User: The DUF5348 domain-containing protein from Alicyclobacillus offers a binder an aspartate on a loop, with tryptophans close by. I want to learn what makes an antibody better against it.
Target sequence: MRVRKAPMAYDQDLWRWVVEGRDAWYSMRAGEDIEIHLGTTSIRGTIHRDEFWSWYIVVNGVPLGLISGKRYTVTITI
Starting antibody Fv, heavy chain and then light: VH: EVQLQQSGAELVRPGASVKLSCTASGFTITNFYIHWVKQRPEQGLEWIGRINPKSGSTRYAPKFQDKATITADTSSNTAYLQLSSLTSEDTAVYYCTRLGLGPYSGLAYWGQGTTLTVSS VL: DIQMTQTTSSLSASLGDRVTISCRASQDVKGFLNWYQQKPDGTVKLLIYYTDKLASGVPSRFSGSGSGTDYSLTISNLEQEDIATYFCQQTYASPSTFGGGTKLEIK

Backbone model:
């Protein structure tokens, strides 16, 4: 099942990223596929967490940081 | 030592409201979310919701969105659970809780529970 | 909401036994699964978080396992103090939900 074009925000209580679906909010686990929407385009990658509790995505082998105060629009498979 | 001290037992009539309290010691509540959990007399735990006491921001389980109001008073290091329009279904033990430190942690700290009885 | 099922509501065992308590989720909870102990006086303690991580101060005779929808708590070498009700909890999706509990009695 896919959650399409949903908000994703960092949860400061749970120390993980949460995707806000229509009826429920879903935690991201490191290693999962993620599509991030950027206006009319998107980037596809996987979400990760390092040993220092920092989260990032990997797109074509390149690590890109996530900004903890920023909300992203994402599509994921649950 | 982290402790959550809850208010005493309540006996109330249907239709009334009640406000339960949870006072923290060993930590400052503005640094942590406070959660509330309901336990019916036969067992079964239900997550009610949580508050960020610093911002006042709340999240509720849909079942409790029209029943419960969670607030905090940072000057007294206290969180509150208010329950409105009480019915016999609200008869339960209510716990306040806090997560442990770090990613993936669970509810490591629990108050002693407050028994609420709704009876005519 | 994700339904958590503990099909065994009570069980009885002897001191020194090994017991396993099961918990099943209505969908994959991706390892976001905790275990709690509630003593008869109502005191609740976190035992296991994130499937198999032992909470601080919890004896190593407690262990957790599982993945996907199926999770287990194992208590080795049962002691008198292990008389309690045990609950699982998923924190993968909000609202977080608990299993119905498994009451453990020791003969």

Reply: That aspartate is the target's D13. In the starting model, heavy R50 forms a salt bridge with D13 and heavy H35 hydrogen-bonds to it. The light chain covers the target's R16 and the stretch from W25 to R29. Numbers run sequentially along each chain. Every structure and every binding verdict here is computed; nothing has been measured.

User: The start is the current lead, then. Step one replaces two residues: heavy R50H in CDR-H2 and light Y92W in CDR-L3. What happens?

Reply: The pair is predicted to be strongly deleterious, so the start stays in the lead. Heavy R50 had salt bridges to the target's D11 and D13, while light Y92 packed on Y26 and S27. The model no longer places the antibody reliably, so new contacts can't be read. Histidine carries less positive charge than arginine, which may matter beside two aspartates, but the step can't separate the two replacements.

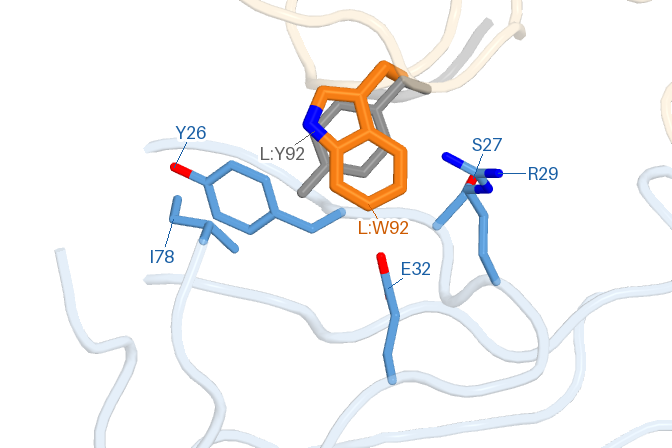
Light Y92W near the target's Y26, S27 and I78, with the old side chain in gray, the new one in orange and target residues in blue. In every panel, a dashed line is a polar contact in that particular model; a bond that most other predictions lack is treated as absent in the text.

User: Step two tries heavy R59M in CDR-H2 with heavy P103V in CDR-H3, again on the start.

Reply: This is expected to be a much weaker binder, and the lead doesn't change. M59 still packs on the target's W25, as R59 did. P103 touched both W15 and W53, whereas V103 keeps only W53, and the whole pose shifts. Losing the W15 contact is a plausible cause, though R59M may contribute.

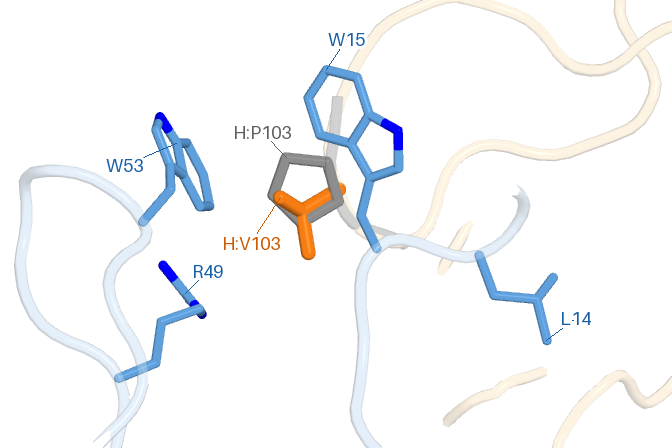
Heavy P103V beside the target's W15 and W53.

User: Step three puts heavy F32H in CDR-H1 and light K30R in CDR-L1.

Reply: The modelled interaction gets stronger, and both replacements are carried forward. Light R30 keeps its salt bridge to the target's E32 and its contact with R29, much as K30 did. Heavy 32 has no steady contact before or after. The contacts therefore don't explain the gain; they show only that arginine preserves the positive charge facing E32.

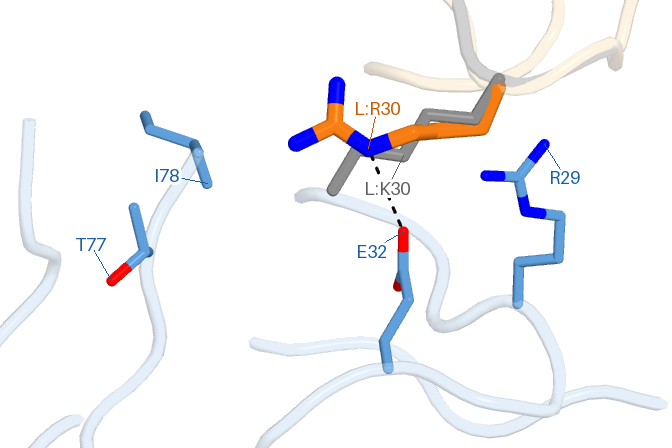
Light K30R near the target's R29 and E32.

User: On that new lead, step four replaces two glycines in CDR-H3: heavy G100E and heavy G102S.

Reply: Together they are predicted to be beneficial, and they become part of the current lead. S102 now packs on the target's W15, which G102 only grazed; E100 makes just slight contact with D13. The pose also shifts: heavy H32 gains a hydrogen bond to D13, heavy H35 loses its own, and heavy Y33 moves from D13 to D11. Serine's added side chain may help at W15, but the pair shares the credit.

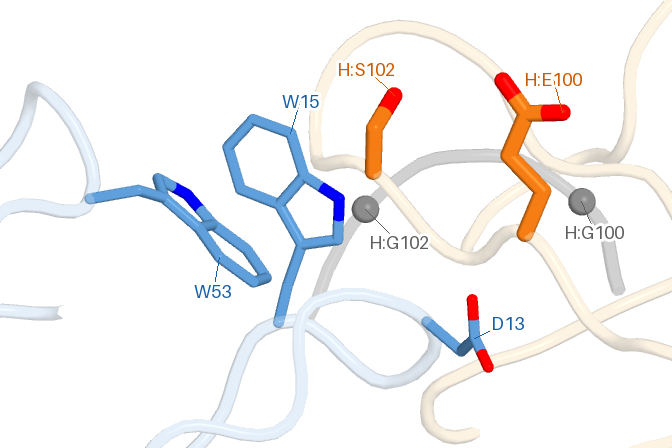
Heavy G102S and heavy G100E with the target's D13, W15 and W53.

User: Step five takes heavy S102 back to glycine and adds light S94L in CDR-L3.

Reply: A weaker binder is expected, so the lead holds. G102 has only slight contact with the target's L14 and W15. L94 still packs on W25 and keeps the backbone pairing there, but the hydrogen bond from S94's side chain to W25's backbone is gone. Leucine's side chain can't form such a bond, a likely part of the loss. Heavy H32 also loses D13, while H35 regains it.

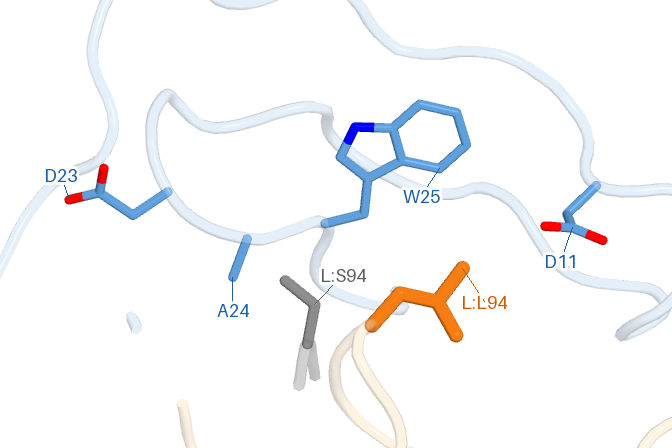
Light S94L around the target's D23, A24 and W25.

User: Step six places charges at two greasy positions: heavy L101D in CDR-H3 and light F32K in CDR-L1.

Reply: The modelled interaction gets much weaker; the lead is unchanged. L101 packed on the target's L14 and paired backbone to backbone with D13, and F32 lay against R16, S27, M28 and R29. No trustworthy placement remains. Both newcomers would sit near like charges, aspartate by D13 and lysine by R16 and R29, so repulsion is a reasonable inference.

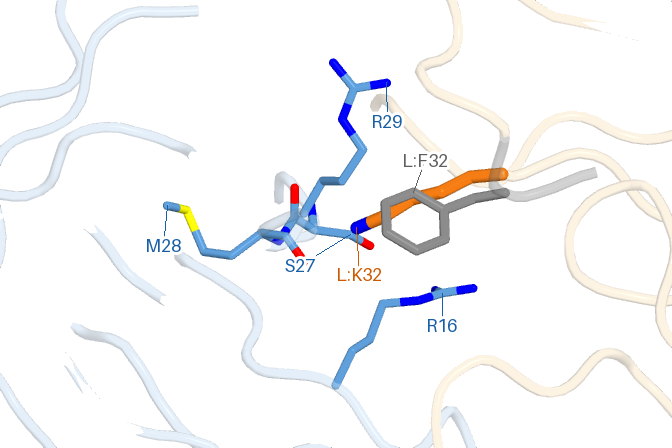
Light F32K laid onto the earlier design's pose, near the target's R16, S27, M28 and R29.

User: Step seven keeps position 32 greasy with light F32I, and adds light T91A in CDR-L3.

Reply: That pair is predicted to be strongly deleterious too, and is dropped. T91's side chain hydrogen-bonded to the target's R16, while its backbone bonded to R16 and S27. The variant has no dependable pose. Alanine can't replace the side-chain bond, and isoleucine lacks phenylalanine's ring; either could be at fault.

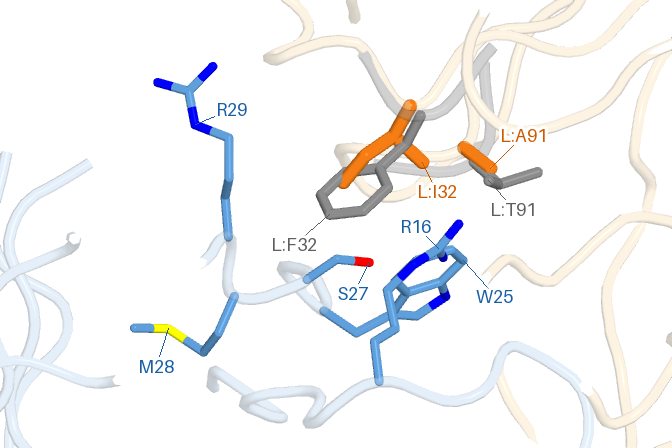
Light F32I and light T91A laid onto the earlier design's pose, near the target's R16, S27, M28 and R29.

User: Step eight uses light T91D, with light Y92W returning.

Reply: The outcome is predicted to be neutral, so the current lead stays. D91 makes a salt bridge with the target's R16 but loses the backbone bond to S27. W92 keeps Y92's contacts, adds packing on I78 and gains a side-chain hydrogen bond to S27's backbone. On the heavy chain, H32 loses D13 while H35 and R50 pick it up. Gains and losses may simply offset.

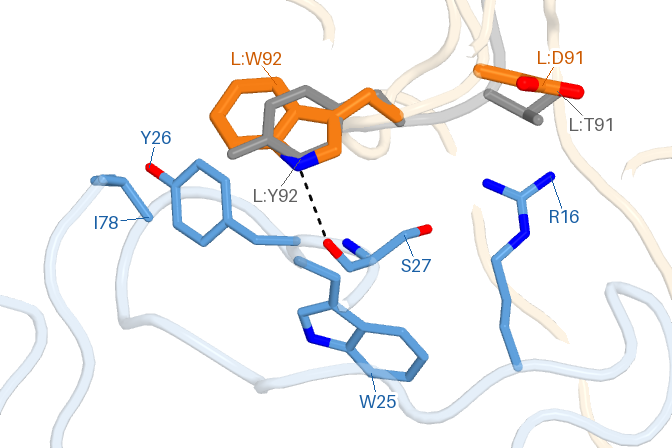
Light Y92W and light T91D with the target's R16, Y26, S27 and I78.

User: Step nine swaps heavy L101F and light Y50G, the latter in CDR-L2.

Reply: A much weaker binder is expected, and the lead survives. F101 packs on the target's W15 but gives up L101's packing on L14 and backbone pairing with D13. G50 has no steady contact, where Y50 packed on W53 and hydrogen-bonded to L14's backbone. Glycine has no side chain to do either job, a probable contributor alongside the loss at 101.

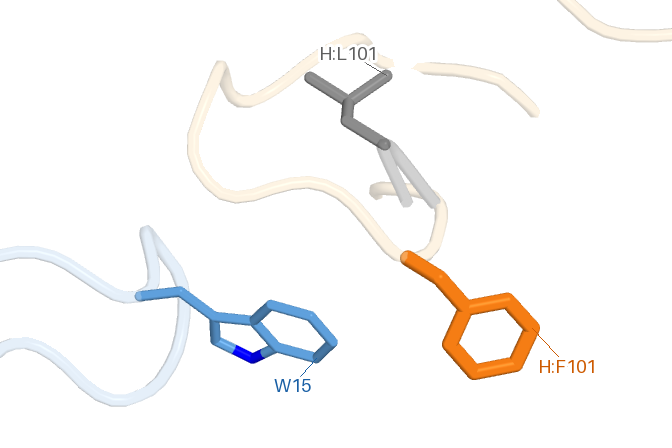
Heavy L101F near the target's W15, with the old binder laid onto the new pose.

User: Step ten shortens an acid with heavy E100D and tries light Y50R.

Reply: It is predicted to be strongly deleterious, leaving the lead in place. The antibody's position becomes uncertain, so only the old contacts can guide us. E100 barely met the target's D13, whereas Y50 had real contacts with L14 and W53. Losing the aromatic ring that faced W53 may hurt, but E100D can't be cleared.

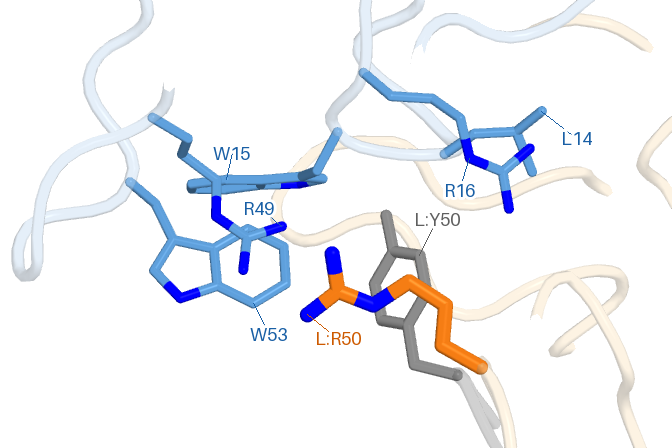
Light Y50R laid onto the earlier design's pose, near the target's L14 and W53.

User: Step eleven reverses a charge with heavy E100K and enlarges a neighbour with heavy L101W.

Reply: The modelled interaction gets much weaker, so neither is kept. Again there is no reliable pose. Charge alone would not have suggested this, since lysine should suit the target's D13. Tryptophan is far bulkier than leucine and may not fit where L101 met L14, though the two effects remain entangled.

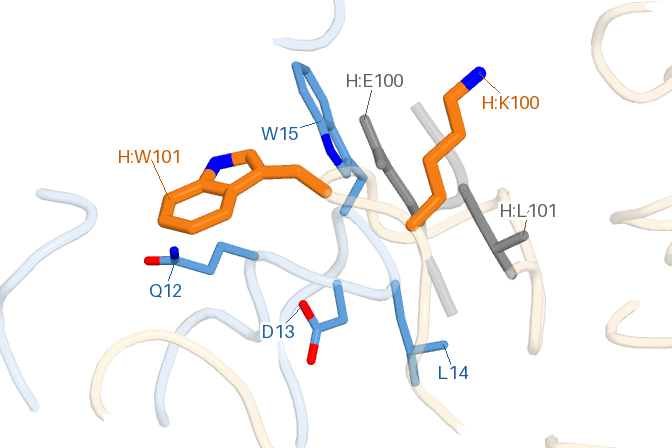
Heavy L101W and heavy E100K laid onto the earlier design's pose, near the target's D13, L14 and W15.

User: Step twelve is subtler: heavy Y33F in CDR-H1 and heavy L101I in CDR-H3.

Reply: Subtle or not, a much weaker binder is expected, and the lead stands. F33 packs on the target's D13 instead of D11 and loses Y33's backbone hydrogen bond to D13. I101 loses the backbone pairing with D13 and the packing on L14. Those losses around D13 likely matter, but their shares are unknown.

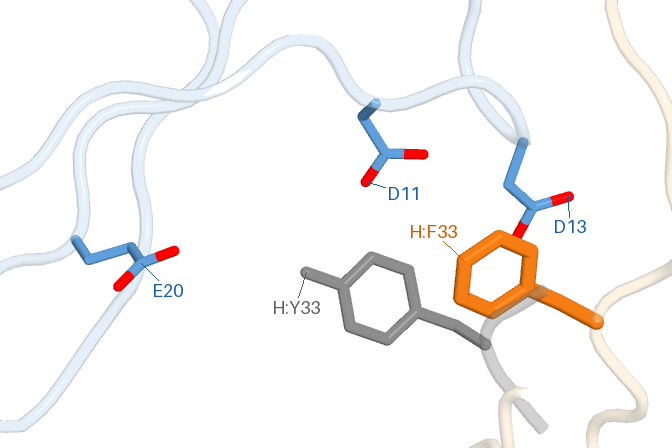
Heavy Y33F near the target's D11, D13 and E20.

User: Step thirteen tests heavy S102T and light S94M.

Reply: These replacements are predicted to be strongly deleterious, and the lead keeps its serines. T102 still packs on the target's W15. M94 keeps packing and backbone pairing at W25 but, like leucine earlier, loses the side-chain hydrogen bond to W25's backbone. Heavy H32 also lets go of D13. Methionine's inability to replace serine's bond is one plausible reason.

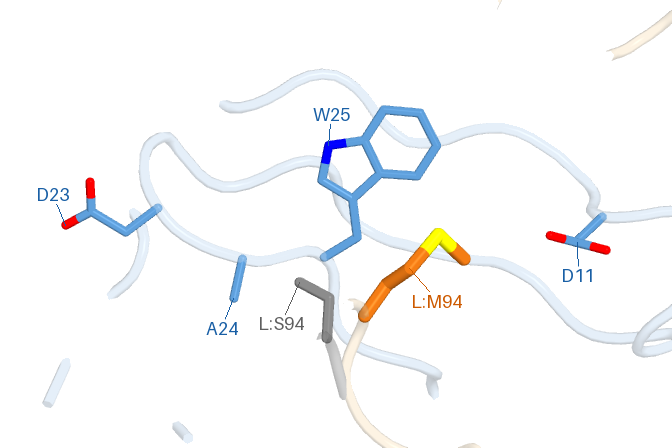
Light S94M around the target's D23, A24 and W25.

User: Step fourteen returns to heavy 50 with R50N, plus light A93G in CDR-L3.

Reply: The modelled interaction gets much weaker, and the lead is retained. In this lead, R50 forms a salt bridge with the target's E20 and packs on W25, while A93 packs on Y26. The variant's pose can't be trusted. Neutral asparagine can't form that salt bridge, a likely problem, though A93G also removes a small contact.

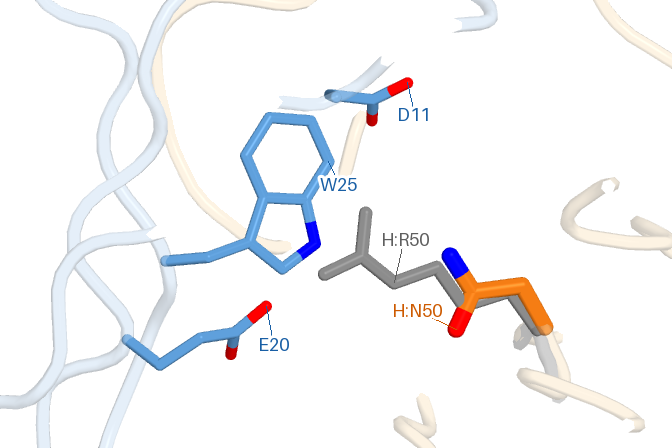
Heavy R50N laid onto the earlier design's pose, near the target's D11, E20 and W25.

User: Step fifteen makes light R30Q and light K53Y, in CDR-L1 and CDR-L2.

Reply: A much weaker binder is expected, so both are rejected. Q30 gains a hydrogen bond to the target's R29 but loses the salt bridge to E32, which an uncharged side chain can't make. Y53 still packs on W53, as K53 did. The lost charge pairing is the clearest suspect, without excluding K53Y.

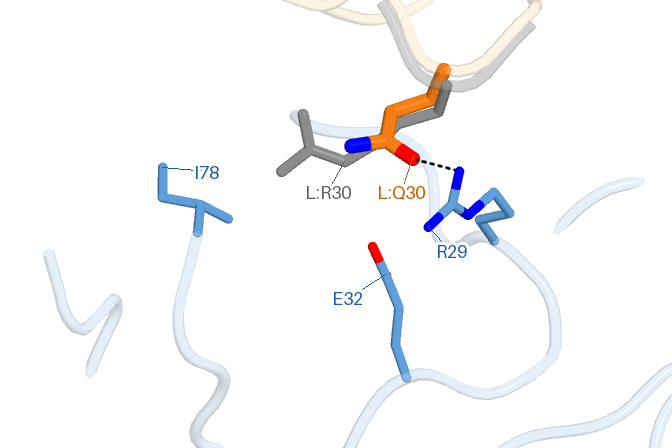
Light R30Q near the target's R29 and E32.

User: Which design ends up best?

Reply: The lead from step four, with heavy F32H, G100E and G102S and light K30R. It is predicted to bind far better than the start.
Final antibody Fv, heavy chain and then light: VH: EVQLQQSGAELVRPGASVKLSCTASGFTITNHYIHWVKQRPEQGLEWIGRINPKSGSTRYAPKFQDKATITADTSSNTAYLQLSSLTSEDTAVYYCTRLELSPYSGLAYWGQGTTLTVSS VL: DIQMTQTTSSLSASLGDRVTISCRASQDVRGFLNWYQQKPDGTVKLLIYYTDKLASGVPSRFSGSGSGTDYSLTISNLEQEDIATYFCQQTYASPSTFGGGTKLEIK

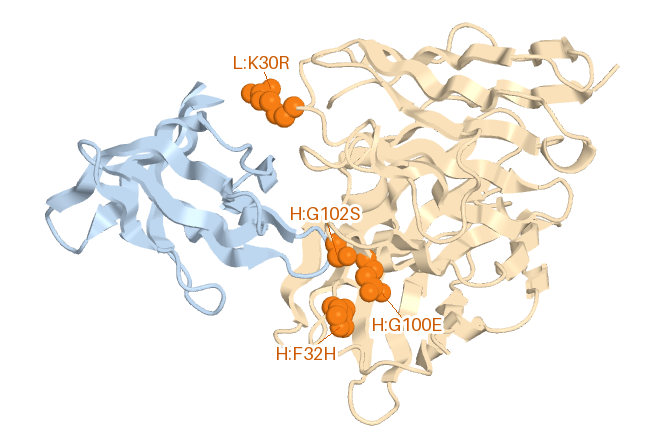
The whole final complex, with the target in pale blue, the binder in pale orange and the side chains that differ from the start as orange spheres.

User: So what does this target want from a binder?

Reply: The predictions favor matching its charges and filling the spaces between them. Keep arginine at heavy 50 for the target's acids, and a positive residue at light 30 for E32, where arginine is in the best design. At heavy 101 keep leucine: aspartate, phenylalanine, tryptophan and isoleucine all came with large predicted losses, though always alongside another replacement.

Aromatic rings suit light 32, against R16 and R29, and light 50, against W53. Light 92 accepts tyrosine or, in one pairing, tryptophan. Light 91 favors a polar side chain that can engage R16, and light 94 favors serine, which bonds to W25's backbone. Serine at heavy 102 suits W15, while glutamate at heavy 100 belongs to the best design without a clear contact to explain it.

Avoid lysine at light 32, greasy side chains at light 94, and trading away the contacts around D13 and L14. Because every step changed two residues, these remain predicted preferences, with single replacements still needed to separate the effects.